# Side-chain chemistry at a minibinder interface with a conjugative transposon protein

The site considered here, on a bacterial conjugative transposon protein, mixes nonpolar side chains with charged and polar groups, many of them in loops. A binder must cover the former while compensating the latter for the water they lose. All structures and binding effects described here are computed, and none has been measured.

Target sequence: MELKFVIPNMEKTFGNLEFAGEDKVVQRRINGQLTVLSRSYNLYSDVQRADDIVVVLPVEAGEKHFGFEERVKLVNPRITAEGYKIGTRGFTNYLLHADDMVKE

Starting minibinder, 75 residues: DNSLKYQFFISLGDGEIMVFNIPASIVSPELLKLFEEARNAKDPEKEAEKLMEKIKKLAPPPLFPFVAKEEDLNQ

Predicted complex (target, then binder):
Amino acid sequence: MELKFVIPNMEKTFGNLEFAGEDKVVQRRINGQLTVLSRSYNLYSDVQRADDIVVVLPVEAGEKHFGFEERVKLVNPRITAEGYKIGTRGFTNYLLHADDMVKE
Amino acid sequence: DNSLKYQFFISLGDGEIMVFNIPASIVSPELLKLFEEARNAKDPEKEAEKLMEKIKKLAPPPLFPFVAKEEDLNQ
Repeated sequence: MELKFVIPNMEKTFGNLEFAGEDKVVQRRINGQLTVLSRSYNLYSDVQRADDIVVVLPVEAGEKHFGFEERVKLVNPRITAEGYKIGTRGFTNYLLHADDMVKE
Repeated sequence: DNSLKYQFFISLGDGEIMVFNIPASIVSPELLKLFEEARNAKDPEKEAEKLMEKIKKLAPPPLFPFVAKEEDLNQ
């Protein structure tokens, strides 16, 4: 299933981003082998100061190790809608994805 | 019900809009008034940023507003 995505204006949406720690690693067993599908990280935004921002990176970006509150930037960021269920109720989450995260 | 979300838009000029996806549970006459005030403000971008901060305090993650070109949202 194709996910729709929107390319955001990053400066107006998030401004400057700072690394705020690791979030999670998504893994699944594929052909009998545990495979990393993605890694996510917490960021602080100087525009959206009241909220932690989560970015999801592909496995090709590798593990990211930055200092807490170190300035970072995202490569090819995009916002997607993702559906999930709790019981019989459907919910929509919006997710920030990028190809990579590098030191600013 | 957190499954029902309303979209609100504030035009920033130059074909850009700020998109808010607001859970129905926090929509109120007061919030609607704030959106209308921001839309009609002299500097809608600045007022939209202030509103963004208020909404983040009312809604649990992973909800966030974003800015994009209006044409990209119609695809």

Each variant is built on the best design so far and compared with it. All mutations are in the binder.

## The N-terminal loop and strands 1 and 2

In the prediction, p.Asn2Met appears to be neutral for binding. Neither the amide nor the thioether makes a lasting target contact from this loop position. A hydrogen bond from binder Lys56 to target Gln48 disappears at no evident cost, and Asn2 is retained.

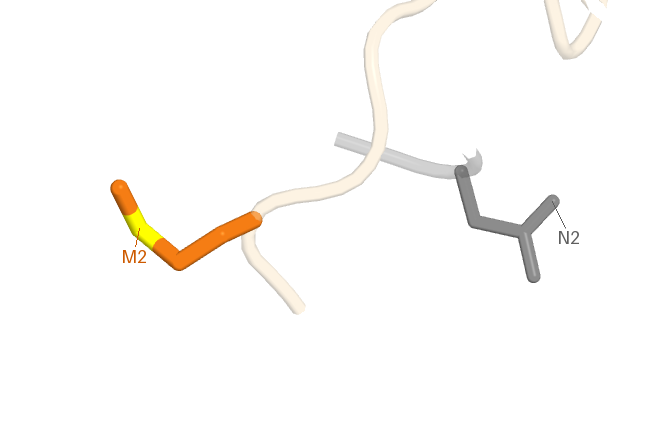
The p.Asn2Met site, with the old binder laid onto the new pose, the old side chain gray and the new one orange; target residues, blue in other close-ups, are too distant to draw. Here and below, any dashes link polar atoms that lie close in one sampled model; a bond that most other predictions lack is treated as absent in the text.

After p.Glu16Arg, the binder is predicted to bind more loosely. Glu16, on strand 2, hydrogen-bonds to target Asn9 and forms a salt bridge with target Lys12, whereas the arginine variant cannot be placed reliably. Putting a positive charge beside that lysine plausibly turns attraction into repulsion. Glu16 stays.

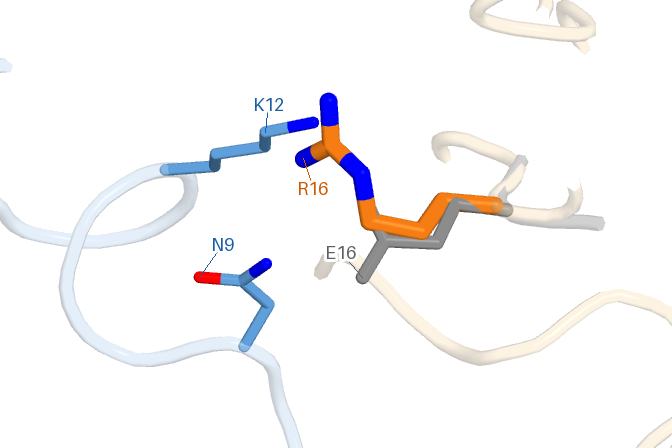
The p.Glu16Arg variant laid onto the earlier pose, with target Asn9 and Lys12.

For p.Lys5Glu + p.Asp72Arg, we expect weaker binding than for the best design so far. Binder Lys5, on strand 1, hydrogen-bonds to the backbone of target Thr92, while binder Asp72 only grazes target Val6 from a loop. The variant has no dependable bound structure. Glutamate cannot replace lysine as a hydrogen-bond donor, which may matter, but neither charge reversal is tested alone. Both are discarded.

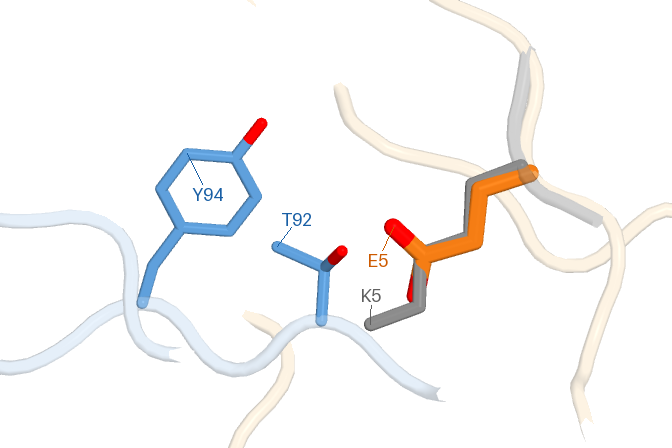
The p.Lys5Glu site, with the variant laid onto the earlier pose beside target Thr92 and Tyr94.

The computed outcome of p.Asp1Glu is essentially no change in target engagement. Neither acidic residue holds a steady contact from the binder's terminus. The pose shifts, bringing binder Leu4, Tyr6 and Phe66 against target Ile86, Phe91 and Thr13, respectively, but this packing brings no net advantage, and Asp1 remains.

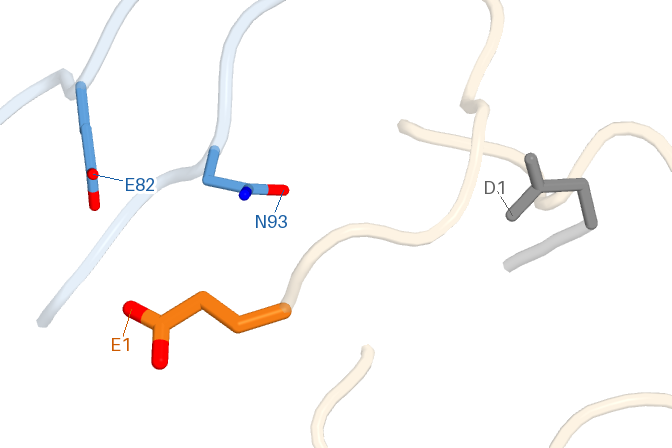
The p.Asp1Glu site with target Glu82 and Asn93, the old binder laid onto the new pose.

## Strand 3 and the N-terminal loop

Here p.Phe66His lowers predicted binding. Phe66, on strand 3, rests against a hydrophobic patch formed by target Val6, Ile79 and Tyr94. With histidine, no convincing complex emerges. The smaller, more polar ring probably covers the patch less well and costs more to remove from water, and Phe66 is kept.

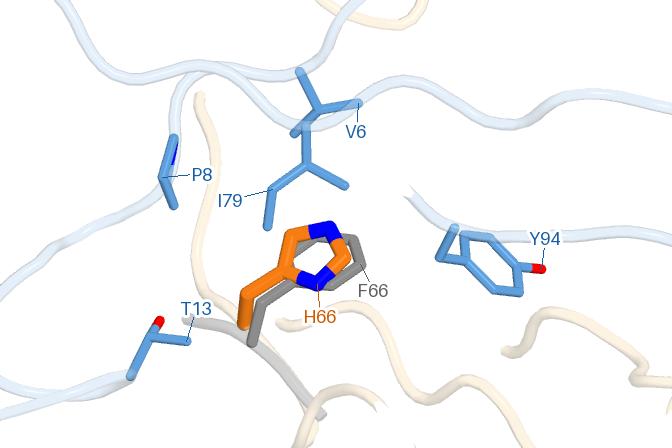
The p.Phe66His site among target Val6, Pro8, Thr13, Ile79 and Tyr94.

As modelled, p.Ala68Leu appears to compromise binding. Ala68, on the same strand, lightly brushes target Val6 and Ile7, and leucine leaves the binder's placement uncertain. A light contact need not mean spare room, and the branched side chain may crowd the interface. The mutation is dropped.

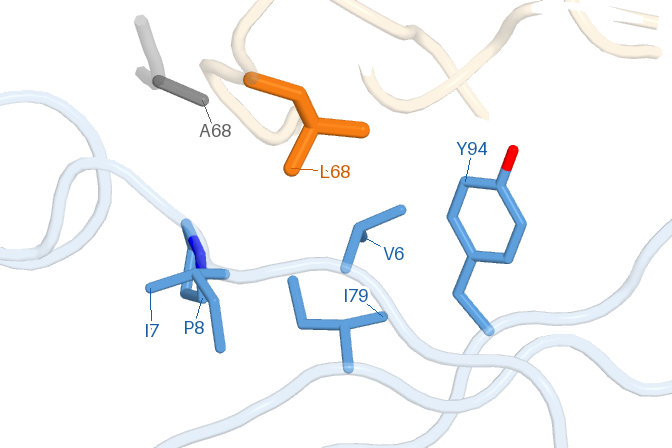
The p.Ala68Leu site with target Val6, Ile7, Pro8, Ile79 and Tyr94.

After p.Asn2Glu, the binder is expected to bind much as before. This loop position again has no persistent partner before or after mutation. Elsewhere, binder Glu45 stops packing against target Lys12, and binder Met52 leaves target Val47 and Gln48, without a clear penalty. Asn2 stays.

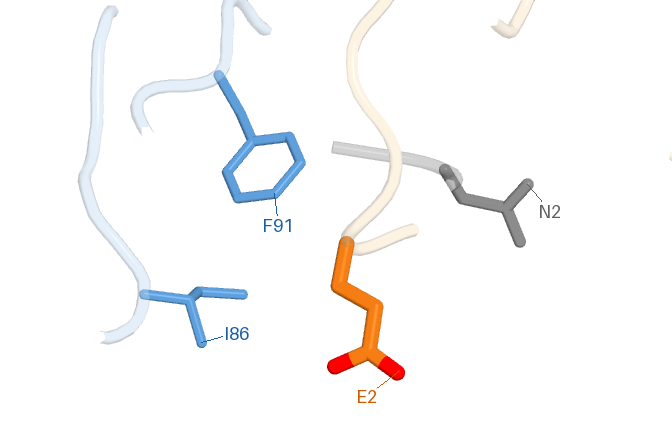
The p.Asn2Glu site with target Ile86 and Phe91, the old binder laid onto the new pose.

For p.Ala68Tyr, we expect binding to be weaker. The alanine's slight contact with target Val6 and Ile7 gives way to a complex too uncertain to interpret. Since aliphatic and aromatic replacements both fare worse, bulk is the likeliest shared cause. Ala68 is retained.

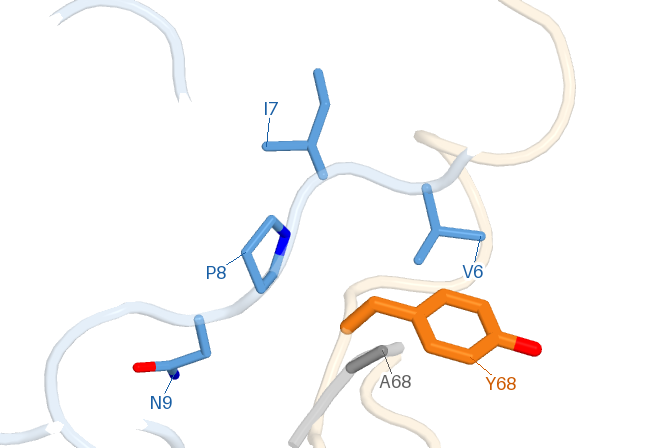
The p.Ala68Tyr site with target Val6, Ile7, Pro8 and Asn9.

## Helix 2 and the following loop

The predicted outcome of p.Met52Tyr is a loss in target engagement. Met52, on helix 2, lies against target Val47 and Gln48, while the tyrosine variant finds no well-defined pose. Flexible methionine may follow this surface more easily than a rigid ring can. The starting sequence remains the best design so far.

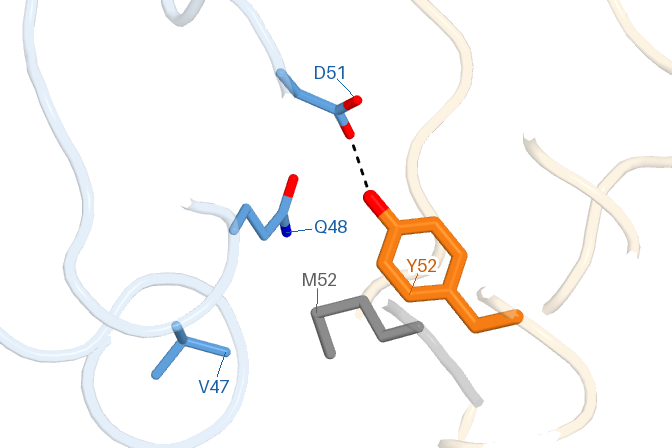
The p.Met52Tyr site with target Val47, Gln48 and Asp51.

Here p.Glu49Phe + p.Pro61Lys raises predicted binding by a large margin. On helix 2, Glu49 has no stable partner, but Phe49 packs against target Lys12 and Val47. In the binder's loop, Pro61 skims target Asp51, and Lys61 makes no lasting contact.

A ring covering the valine and the hydrocarbon portion of the target lysine is a plausible source of the gain. However, replacing proline also alters the loop's flexibility and charge, so neither mutation can take the credit alone. Both are carried forward.

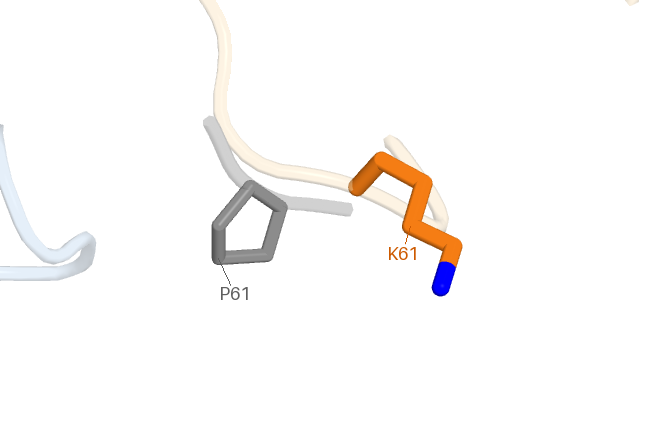
The p.Pro61Lys site, with the old binder laid onto the new pose and no target residue near enough to draw.

By the calculation, p.Leu63Tyr appears to boost binding. Leu63 makes only glancing contact with target Asp51, whereas Tyr63 hydrogen-bonds through its backbone to target Asp52. Binder Lys56 switches its salt bridge from Asp51 to Asp52, and binder Lys61 and Pro62 also settle against Asp52, although binder Glu45 loses its packing against target Lys12. Because the new hydrogen bond uses the main chain, tyrosine may act by reseating the loop. It joins the best design so far.

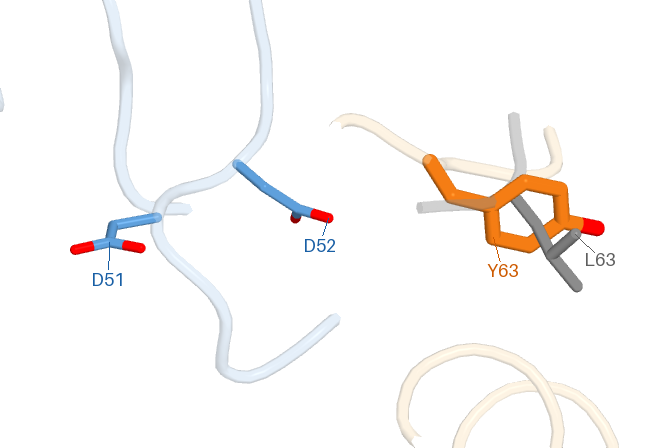
The p.Leu63Tyr site with target Asp51 and Asp52.

After p.Tyr63Arg, the binder is predicted to bind far more loosely. Arg63 hydrogen-bonds to target Asn93 in place of the backbone bond to target Asp52. Binder Glu45 regains packing against target Lys12, but binder Lys56 loses its salt bridge, and binder Lys5 and Asn21 lose hydrogen bonds to target Asn93 and the Thr92 backbone, respectively. Arginine may win its contact at the expense of the surrounding polar network. Tyr63 stays.

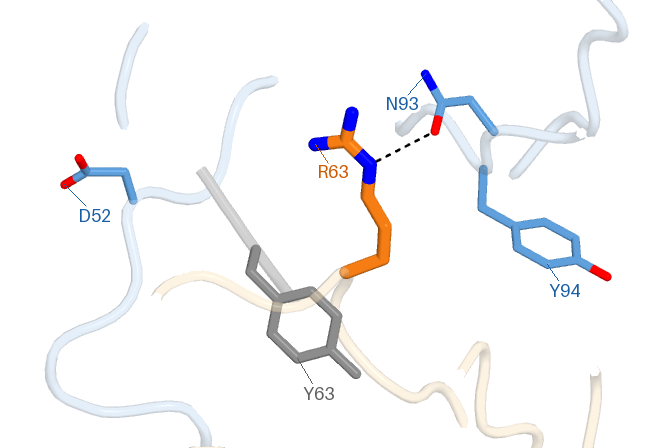
The p.Tyr63Arg site with target Asp52, Asn93 and Tyr94.

For p.Pro65Gln, we expect much weaker binding. Either loop residue forms a backbone hydrogen bond to target Gln48, so that contact does not explain the difference. Binder Lys56, Lys61 and Pro62 all lose contacts with target Asp52, and new packing of binder Met52 and Phe64 against target Val47 and Tyr94, respectively, does not compensate. Proline probably restrains the loop in a shape that suits the target, and it is kept.

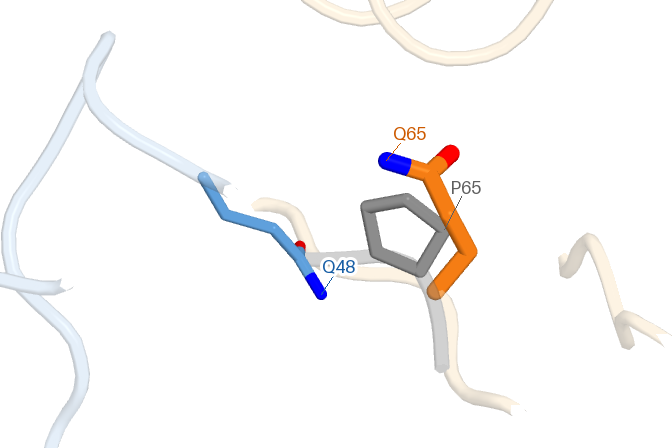
The p.Pro65Gln site with target Gln48.

The computed outcome of p.Met52Arg + p.Tyr63Phe is a large loss in engagement. Where Met52 packs against target Gln48, Arg52 covers both Val47 and Gln48 and hydrogen-bonds to the target backbone at Thr13 and Val47. Phe63 lacks the backbone bond to target Asp52 and only brushes Gln48 and Asp51.

Binder Phe64 and Phe66 gain packing, but binder Phe49 leaves target Val47, and binder Lys56 loses its bonds to target Gln48 and Asp52. Burying arginine's charge, removing tyrosine's hydroxyl, or both could be responsible. Neither mutation is adopted.

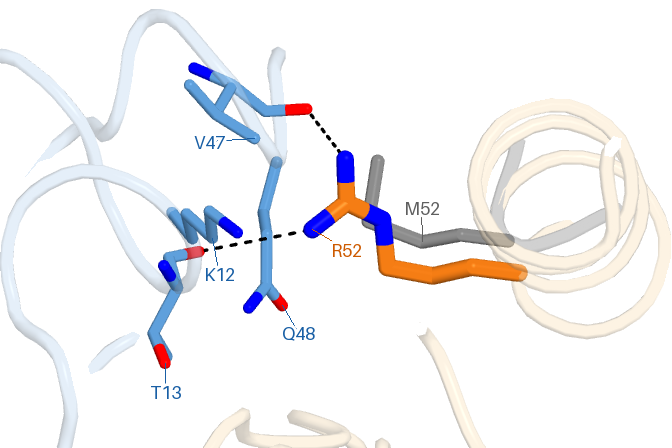
The p.Met52Arg site with target Lys12, Thr13, Val47 and Gln48.

## The binder's loops

Here p.Pro62His raises predicted binding. Pro62 rests against target Asp52 and Val54. His62 keeps the valine contact and hydrogen-bonds to Asp52, with both its own backbone and the aspartate's taking part. Unlike proline, histidine offers a backbone NH and a polar ring, which may explain the gain.

Binder Tyr63 gives up its backbone bond to Asp52, and packing is redistributed: binder Met52 gains target Val47, binder Phe64 trades target Ile53 for Tyr94, and binder Gln7 stops packing against that tyrosine. His62 is carried forward.

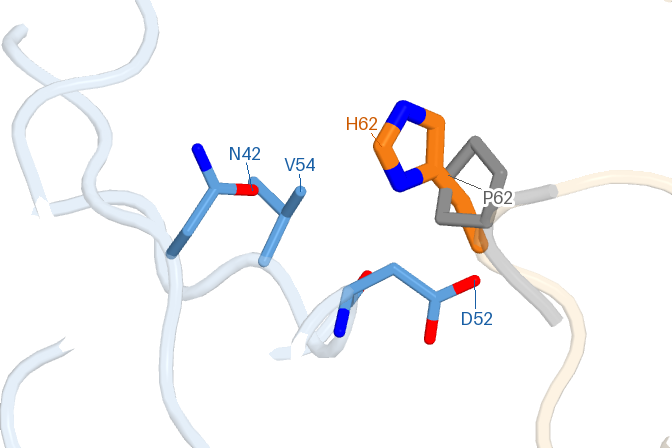
The p.Pro62His site with target Asn42, Asp52 and Val54.

In the prediction, p.His62Lys appears to be neutral. Lys62 still lies against target Val54 but exchanges the Asp52 bonds for a salt bridge with target Asp23, a hydrogen bond to Asn42 and a backbone bond to Asp51. Binder Met52, Glu53 and Lys61 lose contacts with target Val47, Arg49 and Asp52, respectively. The two polar arrangements seem comparably useful, and His62 remains.

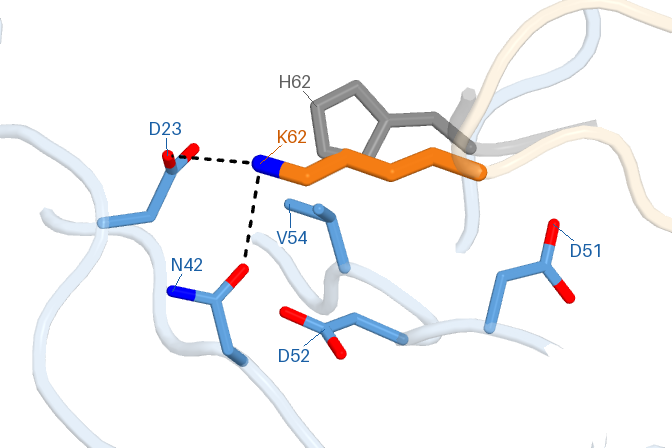
The p.His62Lys site with target Asp23, Asn42, Asp51, Asp52 and Val54.

After p.Asp1Gln, the binder is expected to bind about as well as before. In this background, Asp1 hydrogen-bonds through its backbone to target Asn93, while Gln1 has no regular partner. Binder Glu53 trades its salt bridge with target Arg49 for packing against Gln48 and hydrogen bonds to the Arg49 and Ala50 backbone. Binder Lys61 and His62 each lose a contact with target Asp52. These changes apparently balance, and Asp1 is retained.

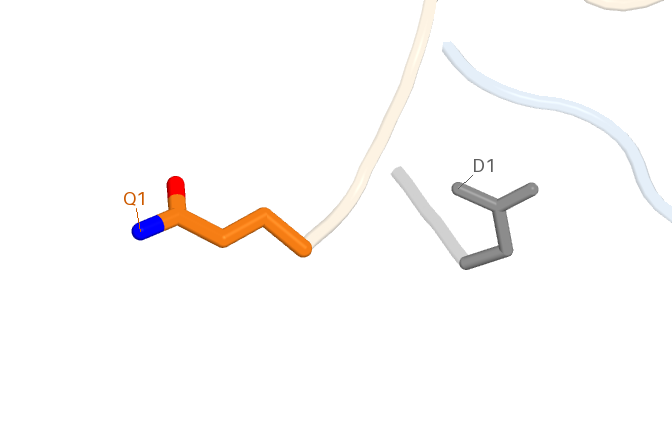
The p.Asp1Gln site, with the old binder laid onto the new pose and no target residue within drawing distance.

## The whole interface

The best design overall carries p.Glu49Phe + p.Pro61Lys + p.Pro62His + p.Leu63Tyr. It is predicted to bind far better than the starting design, and its interface is modelled with confidence.

Final sequence: DNSLKYQFFISLGDGEIMVFNIPASIVSPELLKLFEEARNAKDPEKEAFKLMEKIKKLAPKHYFPFVAKEEDLNQ

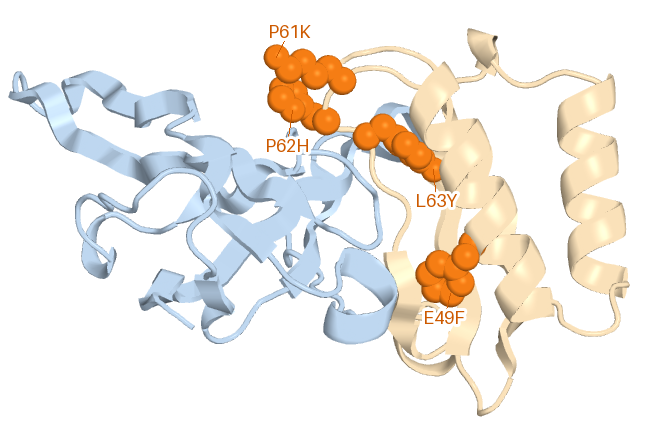
The final complex, with the target pale blue, the binder pale orange and the side chains that differ from the start as orange spheres.

The predictions favor a binder with aromatic Phe64 and Phe66 over target Ile79 and Tyr94, flexible Met52 against target Val47 and Gln48, and Phe49, tested only together with Lys61, against target Lys12 and Val47. Around this packing, they favor acidic binder Glu16 beside target Lys12. Binder Lys5 and Val67 add main-chain pairing with target Gly90 and Asn9, respectively.

In the binder loop facing target Asp52, the preferred residues are histidine or lysine at 62, tyrosine at 63 and proline at 65. The salt bridge from binder Lys56 to Asp52 seems worth preserving, since it disappears in every large predicted loss, though always alongside other changes. The mutations tried at binder positions 1 and 2 offer little. The predictions argue against arginine at 16 or 63, tyrosine at 52, glutamine at 65, histidine at 66 and bulky replacements for Ala68.